# A minibinder against a Zn-ribbon OB-fold protein

The starting design was a 65-residue minibinder with a helix and several strands, modelled against a Zn-ribbon domain-containing OB-fold protein from Roseobacteraceae. All structures and binding effects described here were computed, and none was measured.

Target sequence: MKRQVNLDYTLGAGWLTPWLDGLRDGKAVASTCTACDTAHFPPLRACPTCRQNTDGWRTLNGTAKVLFRTNGTDGDIAMVQFDGATNACITRADTLPEGTTRCALTTSTDDPPTPTLKAEPTP

Starting design: GKTTKEYIIPRDKMSPEIEEQMQYFAAQEMLKEGNADPDDITVIKDDDSITFKSGDYSVIFRLKN

A model of the two together, with the target as the first chain:
């Protein structure tokens, strides 16, 4: 079974620039659908509720819950949901202590940048 | 050569939204390697796995109960 997914962030099209700039600064910049009042991190070009193109950007507070963590051949990944986002994010979890249930976005040093997590500071 | 990365995903976490995020993640991993095209990914679905493949680069999510 074969299909293509519309991910256009490797071609320098500019649409993902706010998200990538946010990742470089440790900021959770999310795409928004104004009609549905939803935010998406990672960004989605089409709103999953109304199917219209997303039309803006919002900076979330950068905290997230860990939905699950799993192993891979080259390290751990986790599915996390950022507070204020309606979707989940899959990214590397090697920087999180085992058993972490809450995390926060921190500055990415990857090129191109990726969502980089740290354990949420305790109050 | 060939690059293969595998990750285990619980079946009860699967949804169409999660599959989209799997491809986001696979594309990010392909960008790091330099010899895969994250905008030209073939998705191969089996009962026990979902594979995102570009050239000789594969990211495999194995589904477990």
């Amino acid at each position: 079974m074969k299909r293509q997914v519309n991910l256009d962030y490797t071609l320098g099209a500019g649409w993902l620039t706010p998200w990538l700039d946010g990742l470089r600064d440790g900021k959770a910049v999310a795409s928004t659908c104004t009609a549905c009042d939803t935010a998406h991190f990672p960004p989605l070009r089409a709103c999953p509720t109304c199917r219209q193109n997303t039309d803006g950007w919002r900076t979330l507070n950068g905290t997230a819950k860990v939905l699950f963590r799993t192993n891979g051949t080259d390290g751990d990944i986790a599915m996390v949901q950022f507070d204020g986002a309606t979707n989940a994010c899959i990214t590397r979890a090697d920087t999180l202590p085992e058993g972490t249930t809450r995390c926060a976005l921190t500055t990415s040093t990857d090129d191109p940048p990726t969502p980089t997590l740290k354990a949420e500071p305790t109050p | 050569g060939k690059t293969t990365k595998e990750y285990i995903i619980p079946r009860d976490k699967m949804s169409p939204e999660i599959e989209e995020q799997m491809q986001y993640f696979a594309a990010q991993e392909m960008l790091k390697e330099g010899n895969a095209d994250p905008d030209d990914i073939t998705v191969i679905k089996d009962d026990d796995s979902i594979t995102f493949k570009s050239g000789d680069y594969s990211v495999i999510f194995r589904l477990k109960n």

The binder's first strand ran alongside target residues Thr70 to Asp74, joined to them by backbone hydrogen bonds. Its helix lay across a largely hydrophobic surface that included target Trp19, Pro42, Ile77, Met79 and Ile90. Near the end of the helix, binder Glu29 and Lys32 formed salt bridges with target Arg92 and Asp110, respectively.

## The aromatic contacts and the flanking sheet

The first variant changed binder Tyr7 to Phe and Tyr24 to Phe, and predicted affinity increased. In the first strand, Tyr7 had hydrogen-bonded to target Asp74 and Arg92 while touching Gly72 and Ile77. Phe7 instead rested against Asp74, Gly75, Ile77 and Arg92, and the backbone bonds of binder Glu6 shifted from target Thr73 to Asp74. On the helix, Phe24 kept its contacts with target Tyr9, Trp19 and Pro42 but lost a hydrogen bond to the Pro43 backbone.

Burying a hydroxyl means stripping away its water, a cost that these hydrogen bonds may not have repaid. This variant could not separate the two replacements, and both were carried forward in the best design so far.

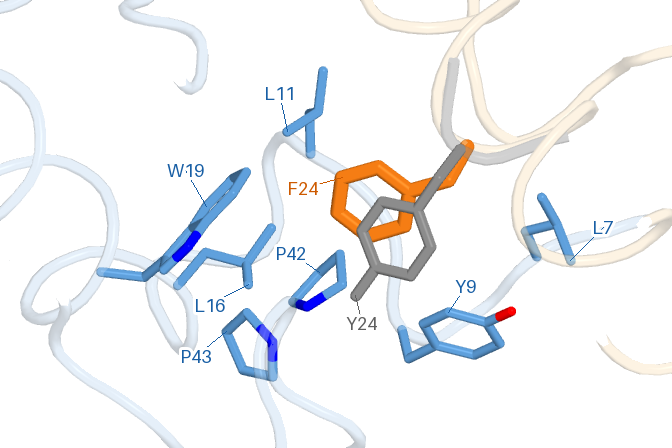
Tyr24 to Phe near target Tyr9, Trp19, Pro42 and Pro43, with the old side chain in gray, the new one in orange and target residues in blue. Here and below, any dashes link polar atoms that lie close in one sampled model; the discussion ignores those that don't recur across predictions.

Changing Asp46 to Thr, in the binder's second strand, left predicted affinity essentially unchanged. Neither side chain engaged the target consistently, so the lost charge probably mattered little. Asp46 was retained.

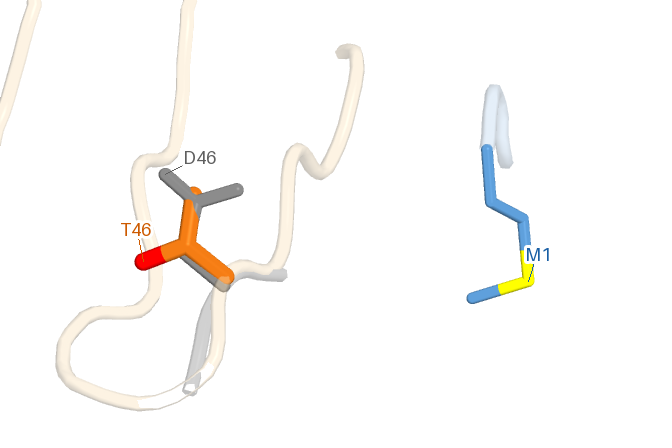
Asp46 to Thr, shown with target Met1.

A variant combining binder Lys2 to Glu with Ile44 to Thr was computed to be neutral and was set aside. Reversing the charge near the binder's N-terminus removed a salt bridge to target Asp74, while position 44, in the second strand, had no lasting contact in either form. The bridge appeared dispensable, perhaps because water weakens exposed ion pairs.

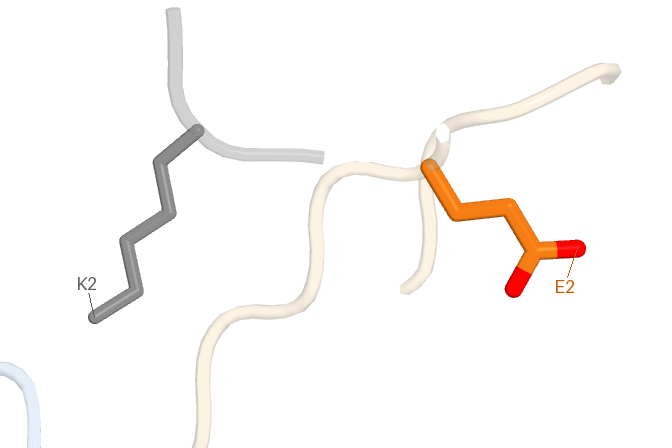
Lys2 to Glu, with the old binder laid onto the new pose and no target residue close enough to draw.

## The helix face and its borders

With binder Phe25 changed to Met, the design performed about as well in silico. Methionine reached the same target residues as the ring: Ile77, Ile90, Thr91 and Arg92. This helix position evidently accepted a flexible hydrophobic side chain as well as an aromatic one, and Phe25 stayed.

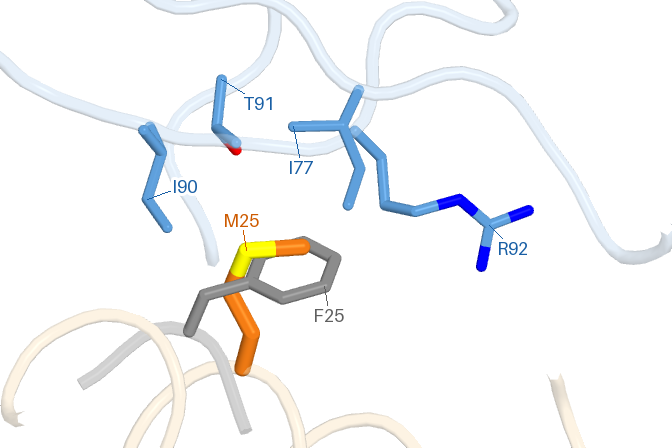
Phe25 to Met among target Ile77, Ile90, Thr91 and Arg92.

Replacing Asp40 with Tyr in a binder loop made no clear difference to predicted binding. Aspartate had only grazed target Gln4, whereas the larger ring lay against it. Added contact with this polar edge seemed to be worth little, and the replacement was dropped.

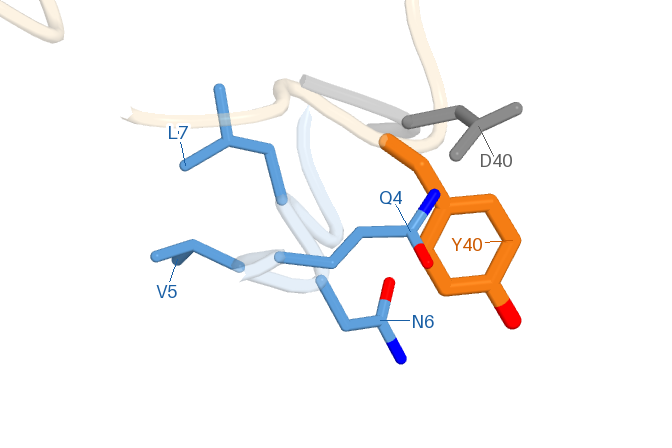
Asp40 to Tyr beside target Gln4, Val5, Asn6 and Leu7.

Binder Glu6 to Ile, together with Lys32 to Leu, was predicted neither to stabilize nor to destabilize the complex. Ile6 preserved the backbone bonds to target Asp74 and added a bond and a contact with Thr73, as suits a strand pairing that relies on main-chain atoms. On the helix, Leu32 touched target Asp110 and Thr114 but could not form the salt bridge to Asp110. Gains and losses may have cancelled, and neither replacement was kept.

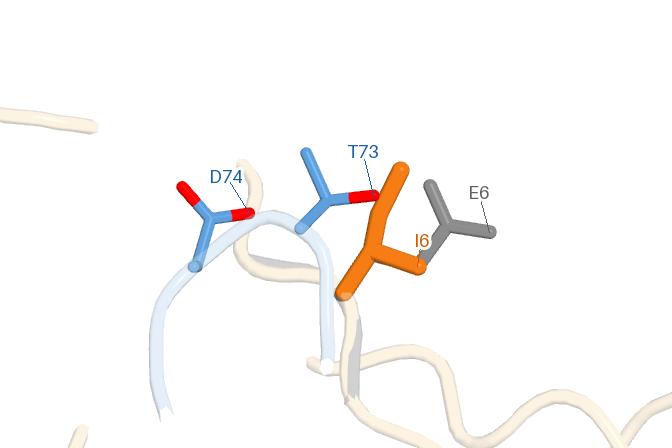
Glu6 to Ile next to target Thr73 and Asp74.

Predicted affinity held steady when binder Ala27 was changed to Met. Alanine had made no sustained contact from this helix position, and the longer side chain only brushed target Tyr9, probably burying too little surface to matter. Ala27 remained.

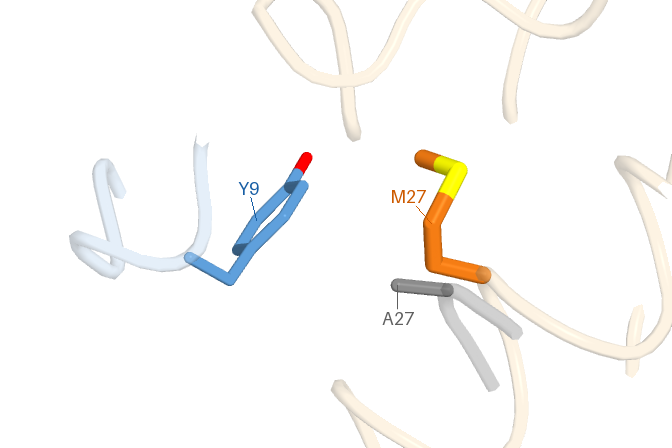
Ala27 to Met near target Tyr9.

## The outer strands and the Met79 patch

Binder Asp46 to Glu also had no appreciable computed effect and was not adopted. The extra methylene did not bring the acid into stable contact with the target. As with threonine, this suggested that the position lay outside the working interface.

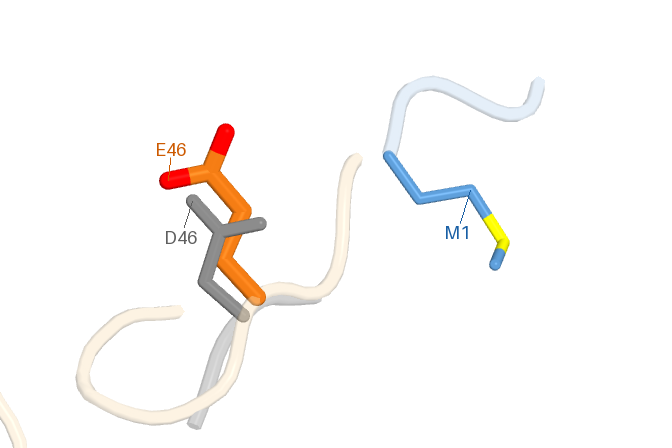
Asp46 to Glu, shown with target Met1.

The variant with Ile18 changed to Thr, early in the binder's helix, was predicted to bind better. Both side chains touched target Met79. Nearby, binder Glu17 gained a contact with Met79 and binder Gln21 one with target Cys89, while binder Ile9 and Phe24 lost touch with target Ile77 and Tyr9, respectively. The smaller side chain may have let this end of the helix settle more closely, although the contacts did not establish a cause. Thr18 joined the two phenylalanines in the best design so far.

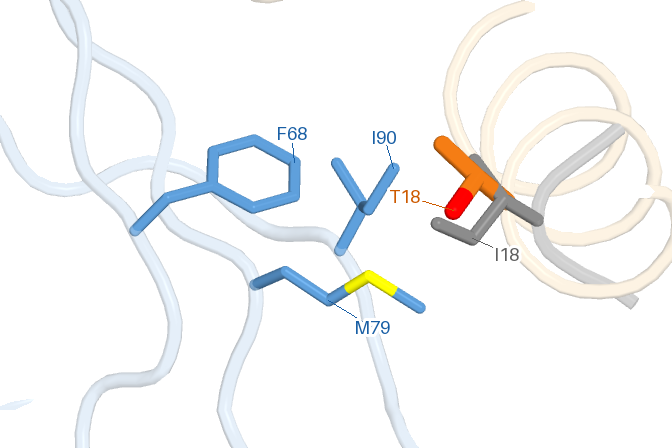
Ile18 to Thr near target Phe68, Met79 and Ile90.

Pairing binder Glu33 to Arg with Tyr57 to Phe gave much the same predicted affinity, and neither was retained. These positions, at the helix end and in the fourth strand, made no regular contact with the target before or after. Removing a tyrosine hydroxyl here therefore had no interface to act on.

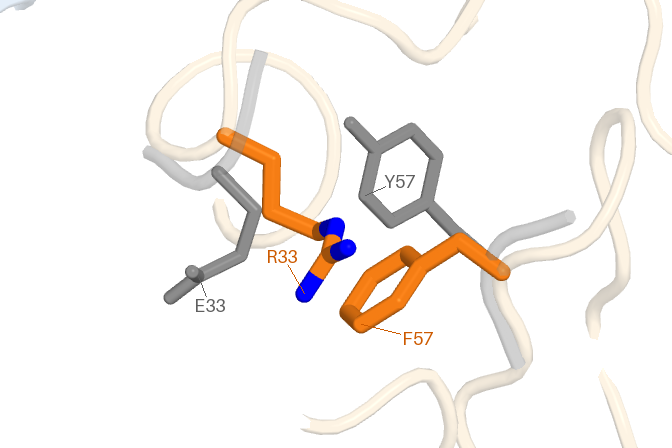
Glu33 to Arg and Tyr57 to Phe, with no target residue close enough to draw.

## The surroundings of Arg92 and the sides of the helix

Binder Lys5 to Glu, combined with Phe7 to Met, was predicted to destabilize the complex. In the first strand, Glu5 exchanged lysine's unfavorable proximity to target Arg92 for a salt bridge, but brought its own negative charge near target Asp74. Met7 touched target Gly72 and Ile77, giving up the ring's contacts with Asp74, Gly75 and Arg92, and binder Glu6 lost its backbone bonds to Asp74. Either the new repulsion or the loss of the flat ring could have been responsible. Both replacements were discarded.

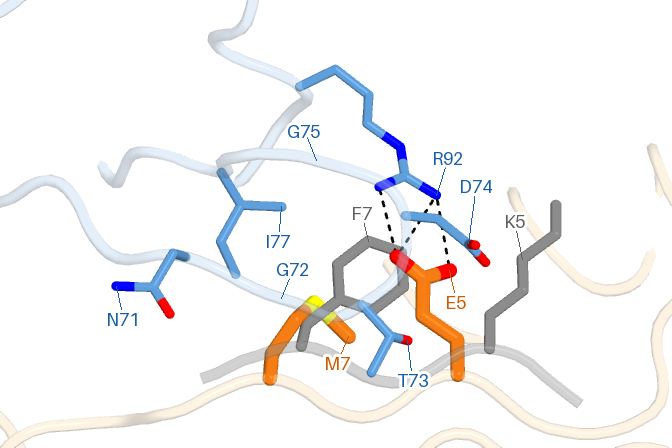
Phe7 to Met and Lys5 to Glu near target Gly72, Asp74, Ile77 and Arg92.

Changing binder Lys32 to Val and Glu33 to Arg produced no clear shift in predicted binding. Val32 lay against target Asp110 and Pro112, while Arg33 took over both the salt bridge to Asp110 and the proximity to positively charged target Arg92. The charge had in effect moved one residue along the helix, which may explain the even result. The pair was not kept.

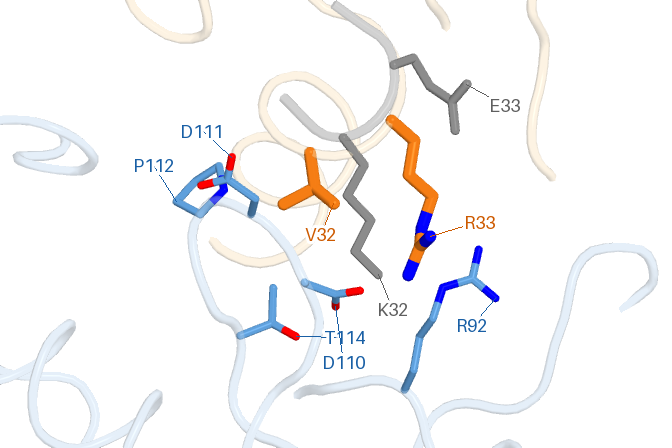
Lys32 to Val and Glu33 to Arg near target Arg92, Asp110 and Pro112.

A variant with binder Thr18 to Val and Gln23 to His matched the best design so far in silico and did not displace it. Val18 kept the contact with target Met79 and added Phe68, while His23, further along the helix, touched target Arg3 in place of Val5. Valine is close to threonine in shape, which suggested that small size mattered more than the hydroxyl at position 18, though the second replacement left this uncertain.

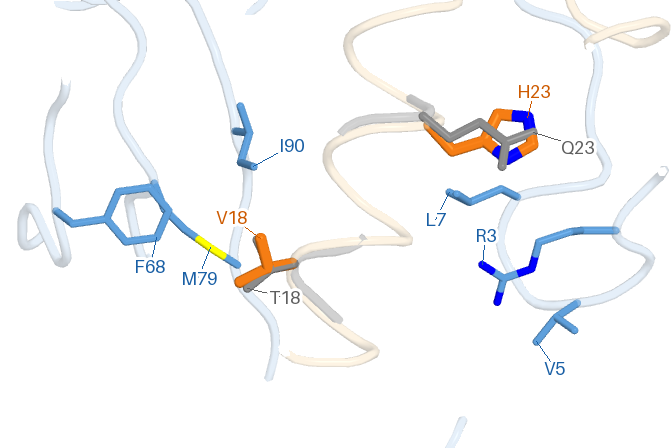
Thr18 to Val and Gln23 to His, with target Arg3, Val5, Phe68 and Met79.

Binder Ala27 to Arg was computed to be neutral. Alanine had by now come into faint contact with target Leu7, and arginine found no lasting partner, presumably extending into solvent. Alanine was again retained.

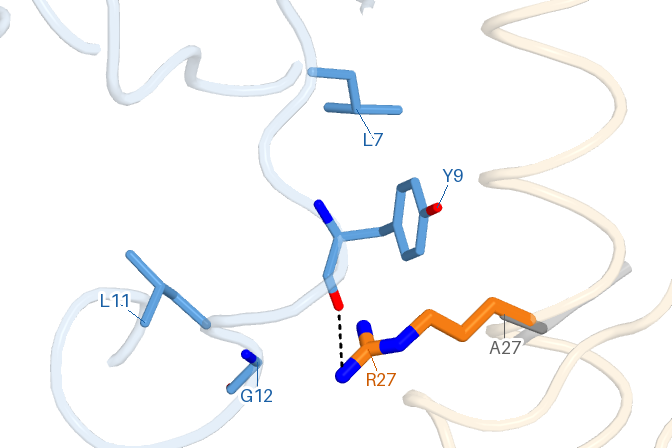
Ala27 to Arg near target Leu7, Tyr9 and Leu11.

## The strand pairing and the rim

Returning binder Phe7 to Tyr was computed to be unfavorable. Tyrosine recovered its hydrogen bonds to target Asp74 and Arg92, but the ring now lay against Gly72 and Ile77 without touching Gly75. The backbone bonding of binder Glu6 moved from target Asp74 back to Thr73.

As a lone replacement, this isolated the predicted preference for phenylalanine, which was kept. Tyrosine and the earlier methionine variant shared the same shift in strand pairing, suggesting that an unsubstituted ring seated the strand better than either.

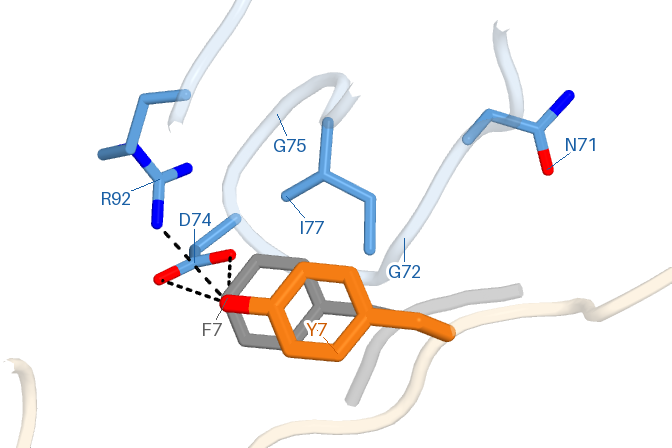
Phe7 to Tyr among target Gly72, Asp74, Gly75, Ile77 and Arg92.

Replacing Lys53 with Arg, in the binder's third strand, scarcely altered predicted affinity and was not adopted. Lysine had stayed clear of the target, whereas arginine approached the similarly charged target Lys2. Any repulsion was probably screened by water.

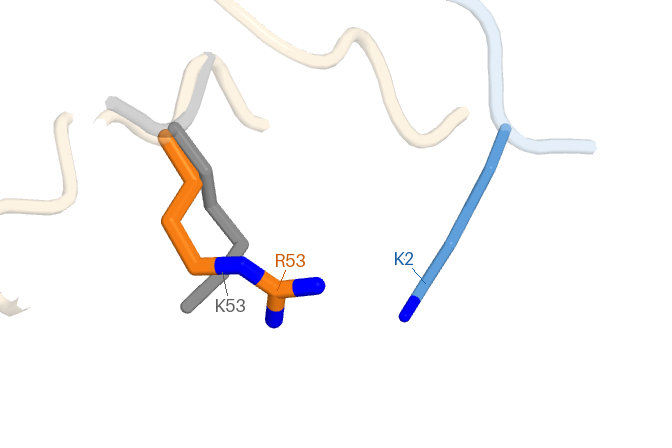
Arg in place of binder Lys53, shown with target Lys2.

The Leu31 to Met variant performed on a par with the best design so far in silico. Methionine preserved this binder helix position's contact with target Pro112 and also reached target Tyr9. Either hydrophobic side chain seemed adequate, and leucine stayed.

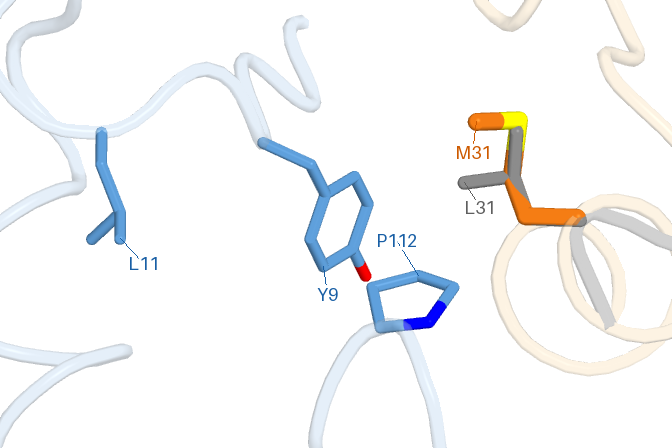
Leu31 to Met near target Tyr9, Leu11 and Pro112.

Combining binder Ala27 to Arg with Glu33 to Arg left predicted binding about where it had been. The slight contact between Ala27 and target Leu7 disappeared, and neither arginine engaged the target persistently. Extra positive charge without a partner appeared to offer nothing, and the pair was set aside.

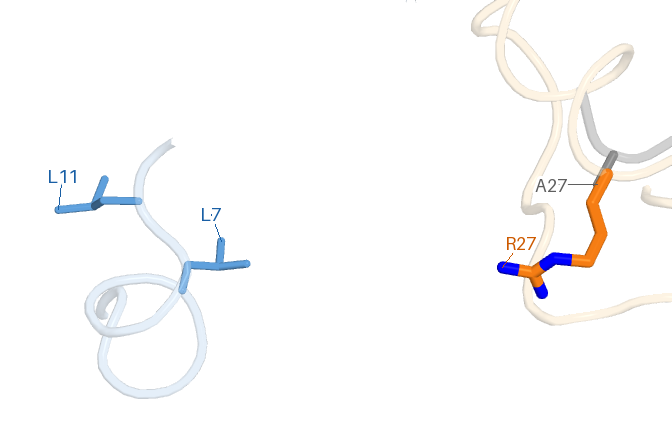
Ala27 to Arg near target Leu7 and Leu11.

## The complete interface

The best design overall carried Tyr7 to Phe, Ile18 to Thr and Tyr24 to Phe. It was predicted to bind far better than the starting design, and its interface was modelled with confidence.

Final design: GKTTKEFIIPRDKMSPETEEQMQFFAAQEMLKEGNADPDDITVIKDDDSITFKSGDYSVIFRLKN

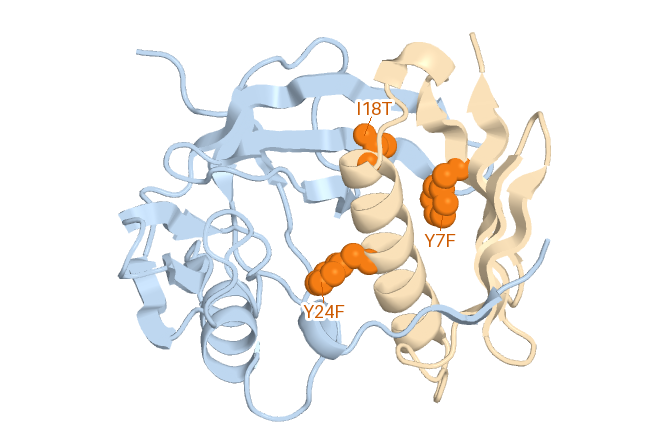
The final complex, with the target in pale blue, the binder in pale orange and the side chains that differ from the start as orange spheres.

Against this target, the predictions favor a binder strand paired through its backbone with target Thr70 to Asp74, presenting phenylalanine at position 7 to target Gly75, Ile77 and Arg92. On the binder helix, they favor a small branched residue at position 18 against target Met79, and Phe or Met at position 25 against Ile77 and Ile90. An aromatic ring at position 24 covered target Trp19 and Pro42 throughout, although the benefit of removing its hydroxyl was never isolated. Binder Gln21, against target Ala88 to Ile90, and Glu29, paired with target Arg92, also held the modelled interface but were never varied.

The predictions argue against tyrosine at binder position 7, against Met7 combined with Glu5, and against the bulkier isoleucine at position 18. Changing charges or adding contacts around the rim brought no computed gain, so they favor attention to fit within the interface over further polar contacts at its edge.